# Designing a minibinder against a DUF1858 domain

Target, a DUF1858 domain-containing protein from Actinomycetota: MSGAAPGKAAPGEGGRPRVRGSTTIAELLRRHPDGSARRLLAAIGVPCAYCGGAPREPITQAARRHGRDPGAFLRVFQALDEGWPADELIAAAQRKTDKKR

Starting binder, 88 residues: MSKELLKVKKSIQKVYIEHDVLSAKELAEVYAEKYLKFKKKHPVTKKTVREYVLESQSFYEDDYKYGDVTKAQYKRFVNRMIKVYLNN

The predicted pose of the binder on its target:
Amino acid sequence: MSGAAPGKAAPGEGGRPRVRGSTTIAELLRRHPDGSARRLLAAIGVPCAYCGGAPREPITQAARRHGRDPGAFLRVFQALDEGWPADELIAAAQRKTDKKR
Amino acid sequence: MSKELLKVKKSIQKVYIEHDVLSAKELAEVYAEKYLKFKKKHPVTKKTVREYVLESQSFYEDDYKYGDVTKAQYKRFVNRMIKVYLNN
């Protein structure tokens, strides 16, 4: 009886859709005006705010460009909507990969 | 913004909106700019455009991989983007 609802995006957060692969770094910064996205980007070793403007690059492409797992980026920024992500999510996003996914 | 860039951007943005791509306006501009650079360096054929779509639009494949769109939606998106690029 404790099965979770399948595949459903988080409902009712003022109509804000979940972070997806198409979410850009610029959108993540706007999404978290308290600075938490900027701090999370720094924590995972991805400088973005110092380029004269936030990059208009999709989050999963940013992960690949930095040699990271696209799924790990997606999960850690999705978790940020609920509060500071767990250490294991941050560590997964920090981890470099040897191959492109 | 040039007339060519605006035309390509509007065509891409229409596909993005129809497929619920977030940041559709901003991404459409980014990828319109990138496509015009691609055209200057590469022949525009079905093969080159398909390869370019698969590489440049990989964020939508990610949406399929992580369960936000179906395989059919992904294939339709790729075909629509190929058509946009071949027509521009």

The site on the target combines loop residues, including Arg20, Gly21, Ser22, Arg56 and Pro58, with helical residues such as Thr60, Gln61, Arg64 and Leu74. It is rich in arginine, and the binder meets it with its second and third helices and nearby loops. All structures and binding effects here are a model's predictions, presumably reasonable but not measured.

Every substitution is in the binder. Each design is made from the best design so far and compared with it, and substitutions are carried forward only when they improve on it.

## Design 1

What does Leu27→Asn/Tyr66→Phe do to the starting binder?

Result: The design is expected to be a much weaker binder. Leu27, in helix 2, originally rests against the target's Ser22, Thr24 and Pro58. Tyr66, in helix 3, lies against the target's Gly71 and Leu74 and hydrogen-bonds to the Gly71 backbone. Asparagine makes a nonpolar contact polar, and phenylalanine lacks tyrosine's hydroxyl. Either could matter, but no reliable bound arrangement emerges to show which.

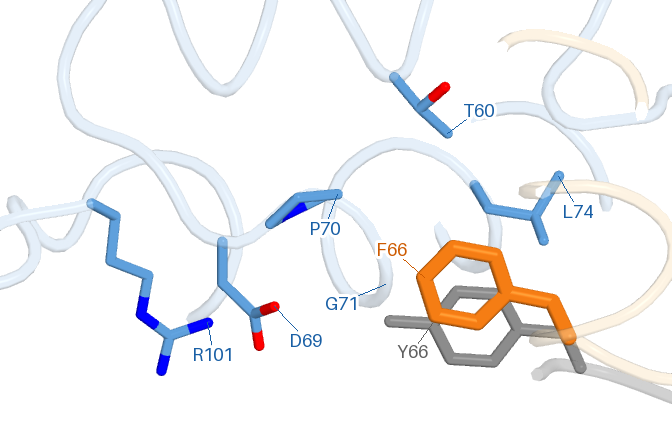
Tyr66→Phe near the target's Pro70, Gly71 and Leu74, with the old side chain in gray, the new one in orange and target residues in blue. Only one of the repeated predictions is pictured each time, with dashes for its possible hydrogen bonds; some don't hold up in repeat predictions, and the text doesn't count them.

## Design 2

How does Ser23→Pro/Asp63→Lys fare?

Result: It ranks far worse, and its placement on the target is uncertain. Ser23, in a loop, only grazes the target's Thr24 and Glu27. Asp63, in helix 3, forms a salt bridge with the target's Arg20 and a hydrogen bond to the Gly21 backbone. Lysine would bring a positive charge to that arginine, while proline could restrict the loop; this pair does not separate the two effects.

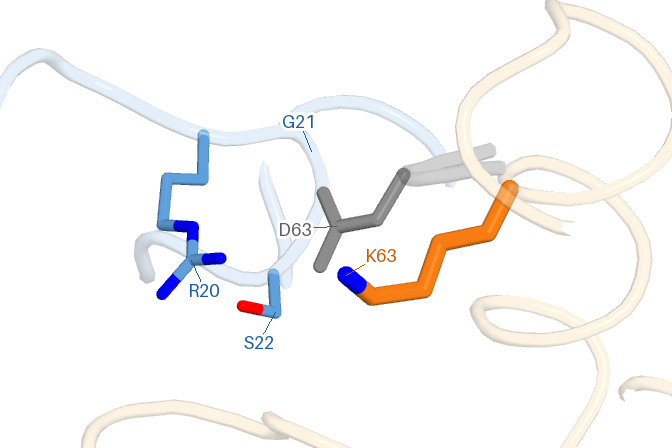
Asp63→Lys beside the target's Arg20, Gly21 and Ser22.

## Design 3

What follows from Tyr66→Trp on its own?

Result: The design is inferior by the score. Tryptophan keeps the contacts with the target's Gly71 and Leu74 and adds Arg75, but loses the hydrogen bond to the Gly71 backbone. The larger ring apparently gains too little from its extra reach to make up for losing a polar anchor.

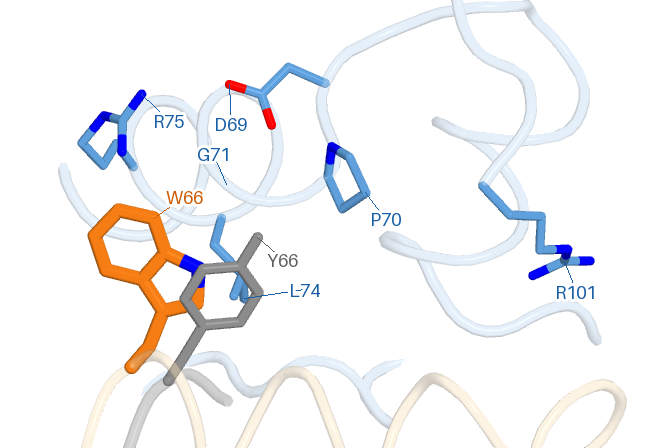
Tyr66→Trp with the target's Gly71, Leu74 and Arg75.

## Design 4

How does the loop substitution Ser23→Lys compare?

Result: A weaker binder is expected. Lysine rests against the target's Glu27, which serine hardly reached, but forms no salt bridge. Elsewhere, the binder's Leu22 loses its backbone hydrogen bond to the target's Ser22, and the binder's Leu27 and Tyr66 each give up a contact. Gains such as a salt bridge from the binder's Asp68 to the target's Arg20 do not compensate. A long side chain may disturb how this loop sits.

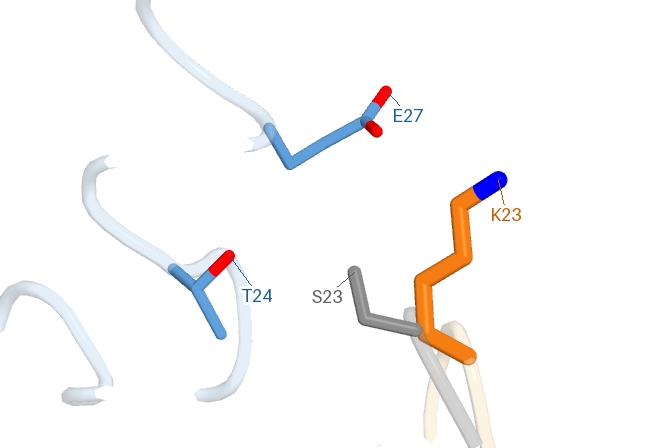
Ser23→Lys next to the target's Thr24 and Glu27.

## Design 5

What is the effect of Leu22→Glu, in the same loop?

Result: The design ranks about the same. Leucine's contact with the target's Pro17 gives way to a hydrogen bond with Thr23 and a salt bridge with Arg31, though glutamate also comes near the negative Glu27. The backbone hydrogen bond to the target's Ser22 survives, while the binder's Tyr66 loses its contacts with the Gly71 backbone and Leu74. The gains and losses seem to cancel.

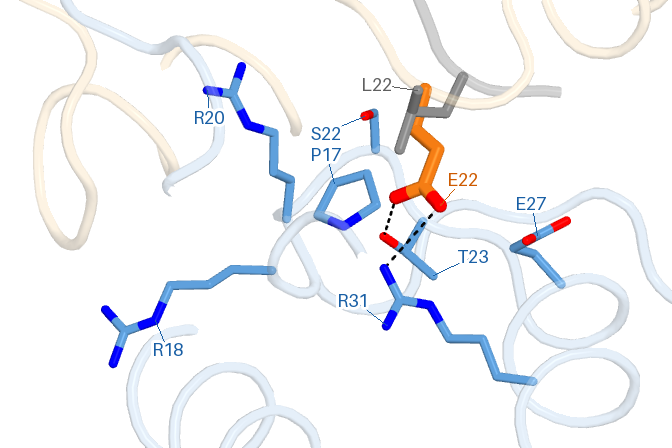
Leu22→Glu among the target's Pro17, Ser22, Thr23, Glu27 and Arg31.

## Design 6

What happens with Glu26→Leu/Glu29→Asn in helix 2?

Result: Predicted binding is essentially unchanged. Glu26 and Glu29 give up salt bridges to the target's Arg30 and Arg56, respectively. Leu26 now leans on Arg56, and Asn29 has no lasting contact. Exposed salt bridges compete with water and often contribute little, and new interactions may offset the loss, including one between the binder's Asp68 and the target's Arg20.

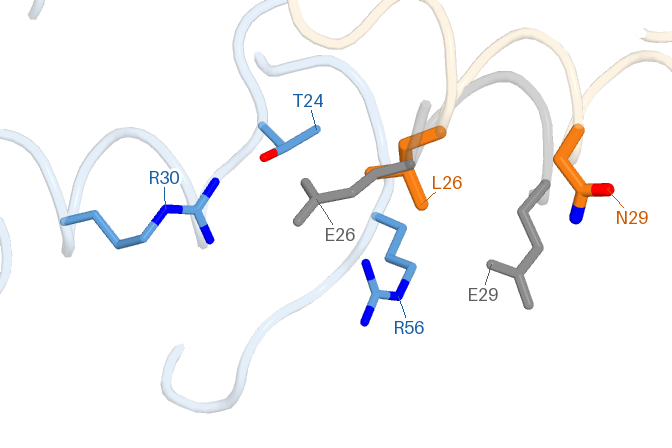
Glu26→Leu/Glu29→Asn with the target's Thr24, Arg30 and Arg56.

## Design 7

Where does Phe59→Thr/Asp68→Lys leave the binder?

Result: It is far inferior by the score, with no dependable model of the complex. Phe59, in helix 3, had covered the target's Ser22 and Pro58, and the loop residue Asp68 had lain against Arg20. Threonine offers much less nonpolar surface, and lysine may be repelled by the arginine. Either or both could be responsible.

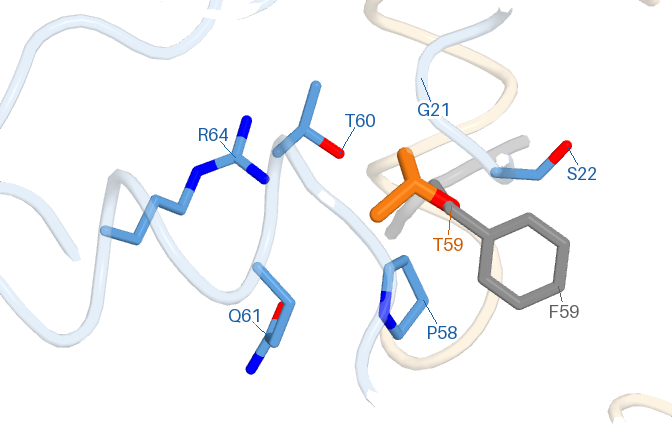
Phe59→Thr near the target's Gly21, Ser22 and Pro58.

## Design 8

How does Val30→Ile/Asp68→Asn compare?

Result: This design ranks far worse and finds no convincing position on the target. Val30, in helix 2, originally touches the target's Arg56, and Asp68 touches Arg20. Isoleucine adds just one carbon, while asparagine keeps aspartate's shape without its charge. The charge is a plausible explanation on such a positive surface, but crowding at position 30 cannot be excluded.

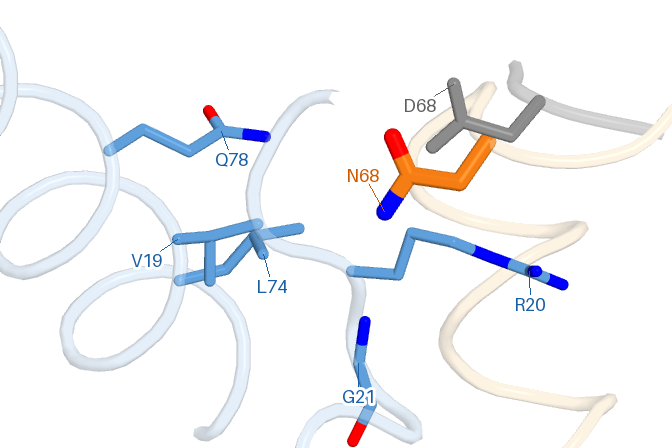
Asp68→Asn with the target's Arg20, Leu74 and Gln78.

## Design 9

What does Ser23→Gly/Tyr66→Arg bring?

Result: The design is expected to be a stronger binder and becomes the best design so far, so both substitutions are carried forward. Gly23 gives up serine's faint contacts. Arg66 loses tyrosine's hold on the target's Gly71, but lies along Leu74 and Arg75 and hydrogen-bonds to Gln78. Its long stem and polar tip may supply both packing and an anchor, despite the positive Arg18 and Arg75 nearby.

The rest of the interface adjusts. The binder's Phe59 and Asp62 gain contacts with the target's Gly21 and Pro70, respectively, while the binder's Asp20 and Tyr31 lose hydrogen bonds. The credit belongs to the two substitutions together.

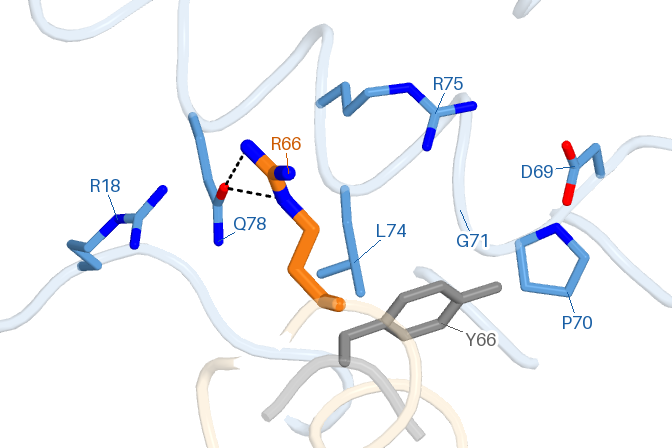
Tyr66→Arg among the target's Arg18, Gly71, Leu74, Arg75 and Gln78.

## Design 10

With Gly23 and Arg66 in place, what does Tyr31→Lys/Phe59→Trp do?

Result: A much weaker binder is expected, and the complex cannot be modelled with confidence. Tyr31, in helix 2, had been brushing the target's Pro58 and Gln61, while Phe59 sat against Gly21, Ser22 and Pro58. Tryptophan may be too bulky there, or lysine may be a poor replacement for a ring beside the proline.

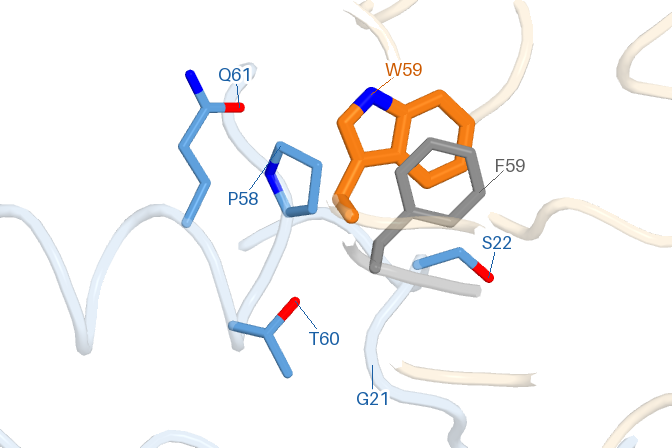
Phe59→Trp at the target's Gly21, Ser22 and Pro58.

## Design 11

How does Leu22→Gln/Glu33→Leu fare?

Result: It is about level by the score. Gln22 loses leucine's contact with the target's Pro17, keeps those with Arg20 and the backbone hydrogen bond to Ser22, and adds hydrogen bonds to Thr23 and the Arg18 backbone. In helix 2, Leu33 gives up glutamate's salt bridge to the target's Arg56 and makes no stable contact. Position 22 again seems tolerant, perhaps because its backbone bond does not require a particular side chain.

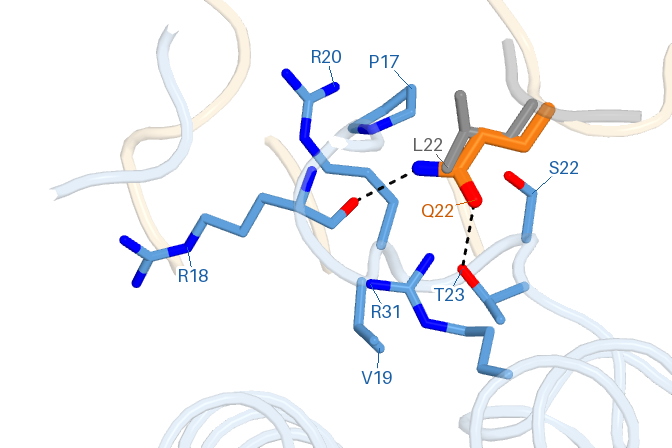
Leu22→Gln with the target's Pro17, Arg18, Arg20, Ser22 and Thr23.

## Design 12

What comes of Leu54→Tyr/Phe59→Leu, both in helix 3?

Result: The design ranks far worse, with no trustworthy binding arrangement. Leu54 had reached the target's Arg101 through a backbone hydrogen bond, which tyrosine could in principle also make. Leucine at 59 stays nonpolar but lacks the flat ring that met the target's Gly21, Ser22 and Pro58. Ring shape may matter, although the added bulk at 54 could also be at fault.

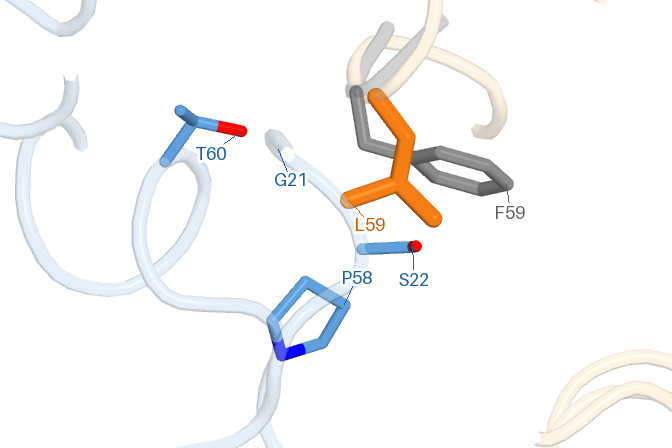
Phe59→Leu in an overlay with the target's Gly21, Ser22 and Pro58.

## Design 13

What does Asp63→Lys do by itself?

Result: It is expected to make a weaker binder. Aspartate had rested against the target's Arg20 and hydrogen-bonded to the Gly21 backbone. The binder now docks differently, with Lys63 forming a salt bridge to the target's Asp87. This single substitution suggests that the original placement depends on aspartate, whose short, negative side chain suits that loop.

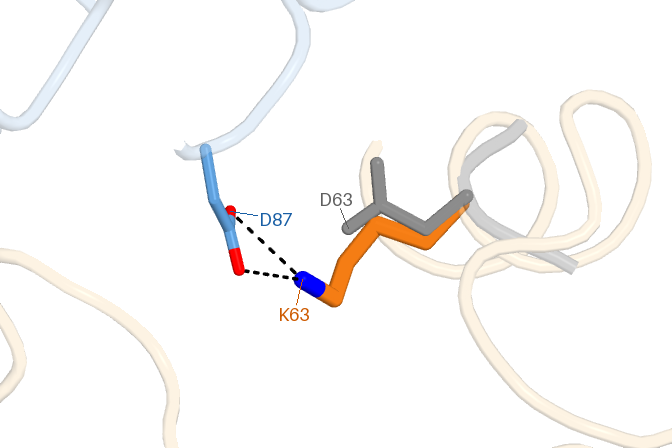
Asp63→Lys with the target's Asp87, the earlier binder superimposed.

## Design 14

How does Gln13→Glu/Arg66→Tyr compare?

Result: It is far inferior by the score. Position 13, in helix 1, has no persistent target contact as either residue. Tyr66 recovers its contacts with the target's Gly71 but loses arginine's with Arg75 and Gln78. Some starting hydrogen bonds return, while the binder's Leu54 and Glu61 lose their links to the target's Arg101. Since Gly23 remains, this points toward Arg66 as the useful part of Design 9, though an indirect effect of Glu13 is possible.

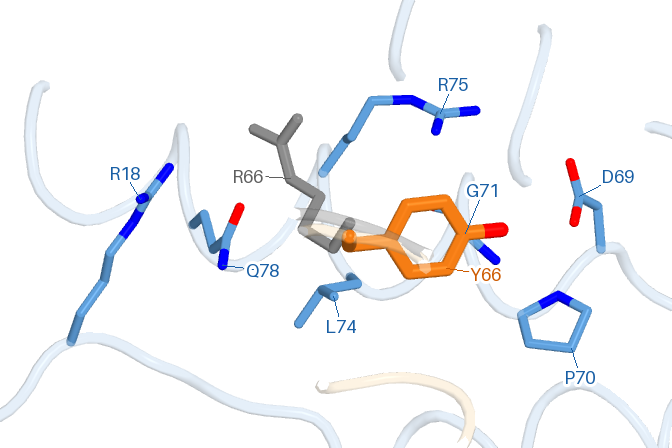
Arg66→Tyr near the target's Gly71, Leu74, Arg75 and Gln78.

## Design 15

What is the effect of Ser58→Ala in helix 3?

Result: The design is superior by the score and becomes the best design so far, carrying Ala58 forward. Serine's hydrogen bonds to the target's Gln61 and Arg64 give way to slight contact, and the binder's Leu54 loses its backbone bond to the target's Arg101. The contacts do not explain the gain. Alanine favors helices more than serine does, so it may steady the helix bearing Phe59, Asp62, Asp63 and Arg66.

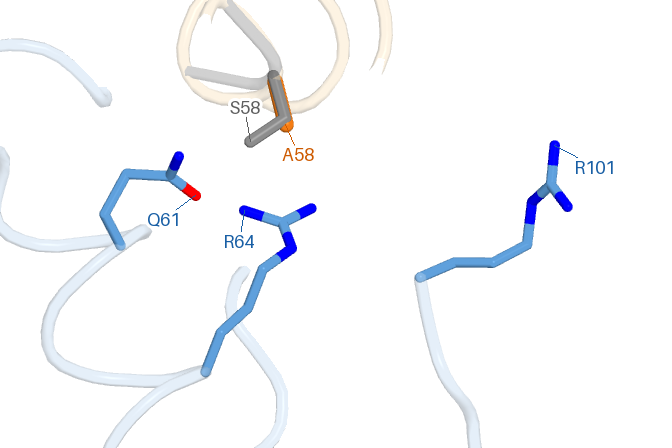
Ser58→Ala beside the target's Gln61, Arg64 and Arg101.

## Design 16

What happens with Glu29→Tyr/Phe59→His?

Result: The design ranks far worse. Glu29 had only skimmed the target's Arg56, and Tyr29 makes no consistent contact. His59 touches the same target residues as phenylalanine, Gly21, Ser22 and Pro58, so the contacts alone do not account for the drop. A smaller, more polar ring may fill that patch less well, but Tyr29 could share the responsibility.

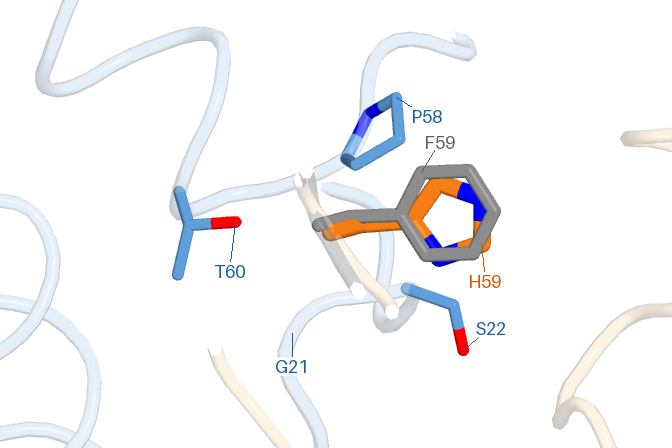
Phe59→His against the target's Gly21, Ser22 and Pro58.

## The overall best design

Design 15, carrying Ser23→Gly/Ser58→Ala/Tyr66→Arg, ranks far better than the starting binder and has a confidently predicted interface.

Its sequence: MSKELLKVKKSIQKVYIEHDVLGAKELAEVYAEKYLKFKKKHPVTKKTVREYVLESQAFYEDDYKRGDVTKAQYKRFVNRMIKVYLNN

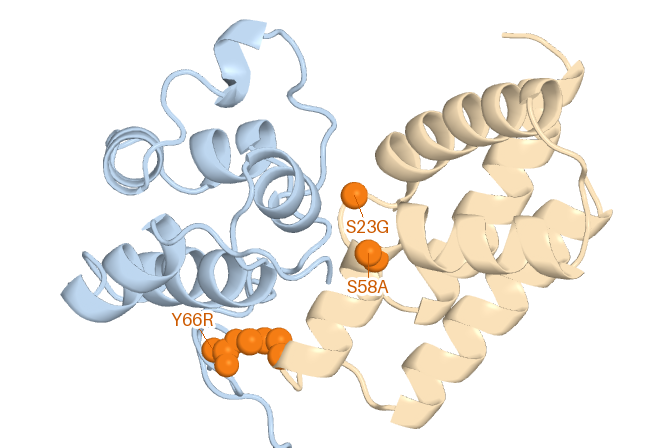
The whole complex, with the target in pale blue, the binder in pale orange and side chains that differ from the start as orange spheres.

## What this target wants from a binder

The predictions favor an interface carried largely by helix 3. The binder's Phe59 covers the target's Gly21, Ser22 and Pro58, with Leu27 and Tyr31 also meeting the proline. Every replacement of Phe59 ranks far worse, though always alongside another substitution, so phenylalanine is the safest choice.

Around this patch, the predictions favor aspartates facing the target's arginines. The binder's Asp62 engages Thr60 and Arg64, Asp63 meets Arg20 and Gly21, and Asp68 contacts Arg18, Arg20 and Gln78. Position 66 is an exception to charge matching: arginine, reaching the target's Leu74, Arg75 and Gln78, appears preferable to an aromatic ring. Small residues suit positions 23 and 58, while position 22 and the glutamates at 26, 29 and 33 look more tolerant.

The predictions argue against lysine at 23 or 63 and tryptophan at 66, and less directly against removing the charge at 68 or making position 27 polar. An added salt bridge or hydrogen bond does not by itself make a design rank better.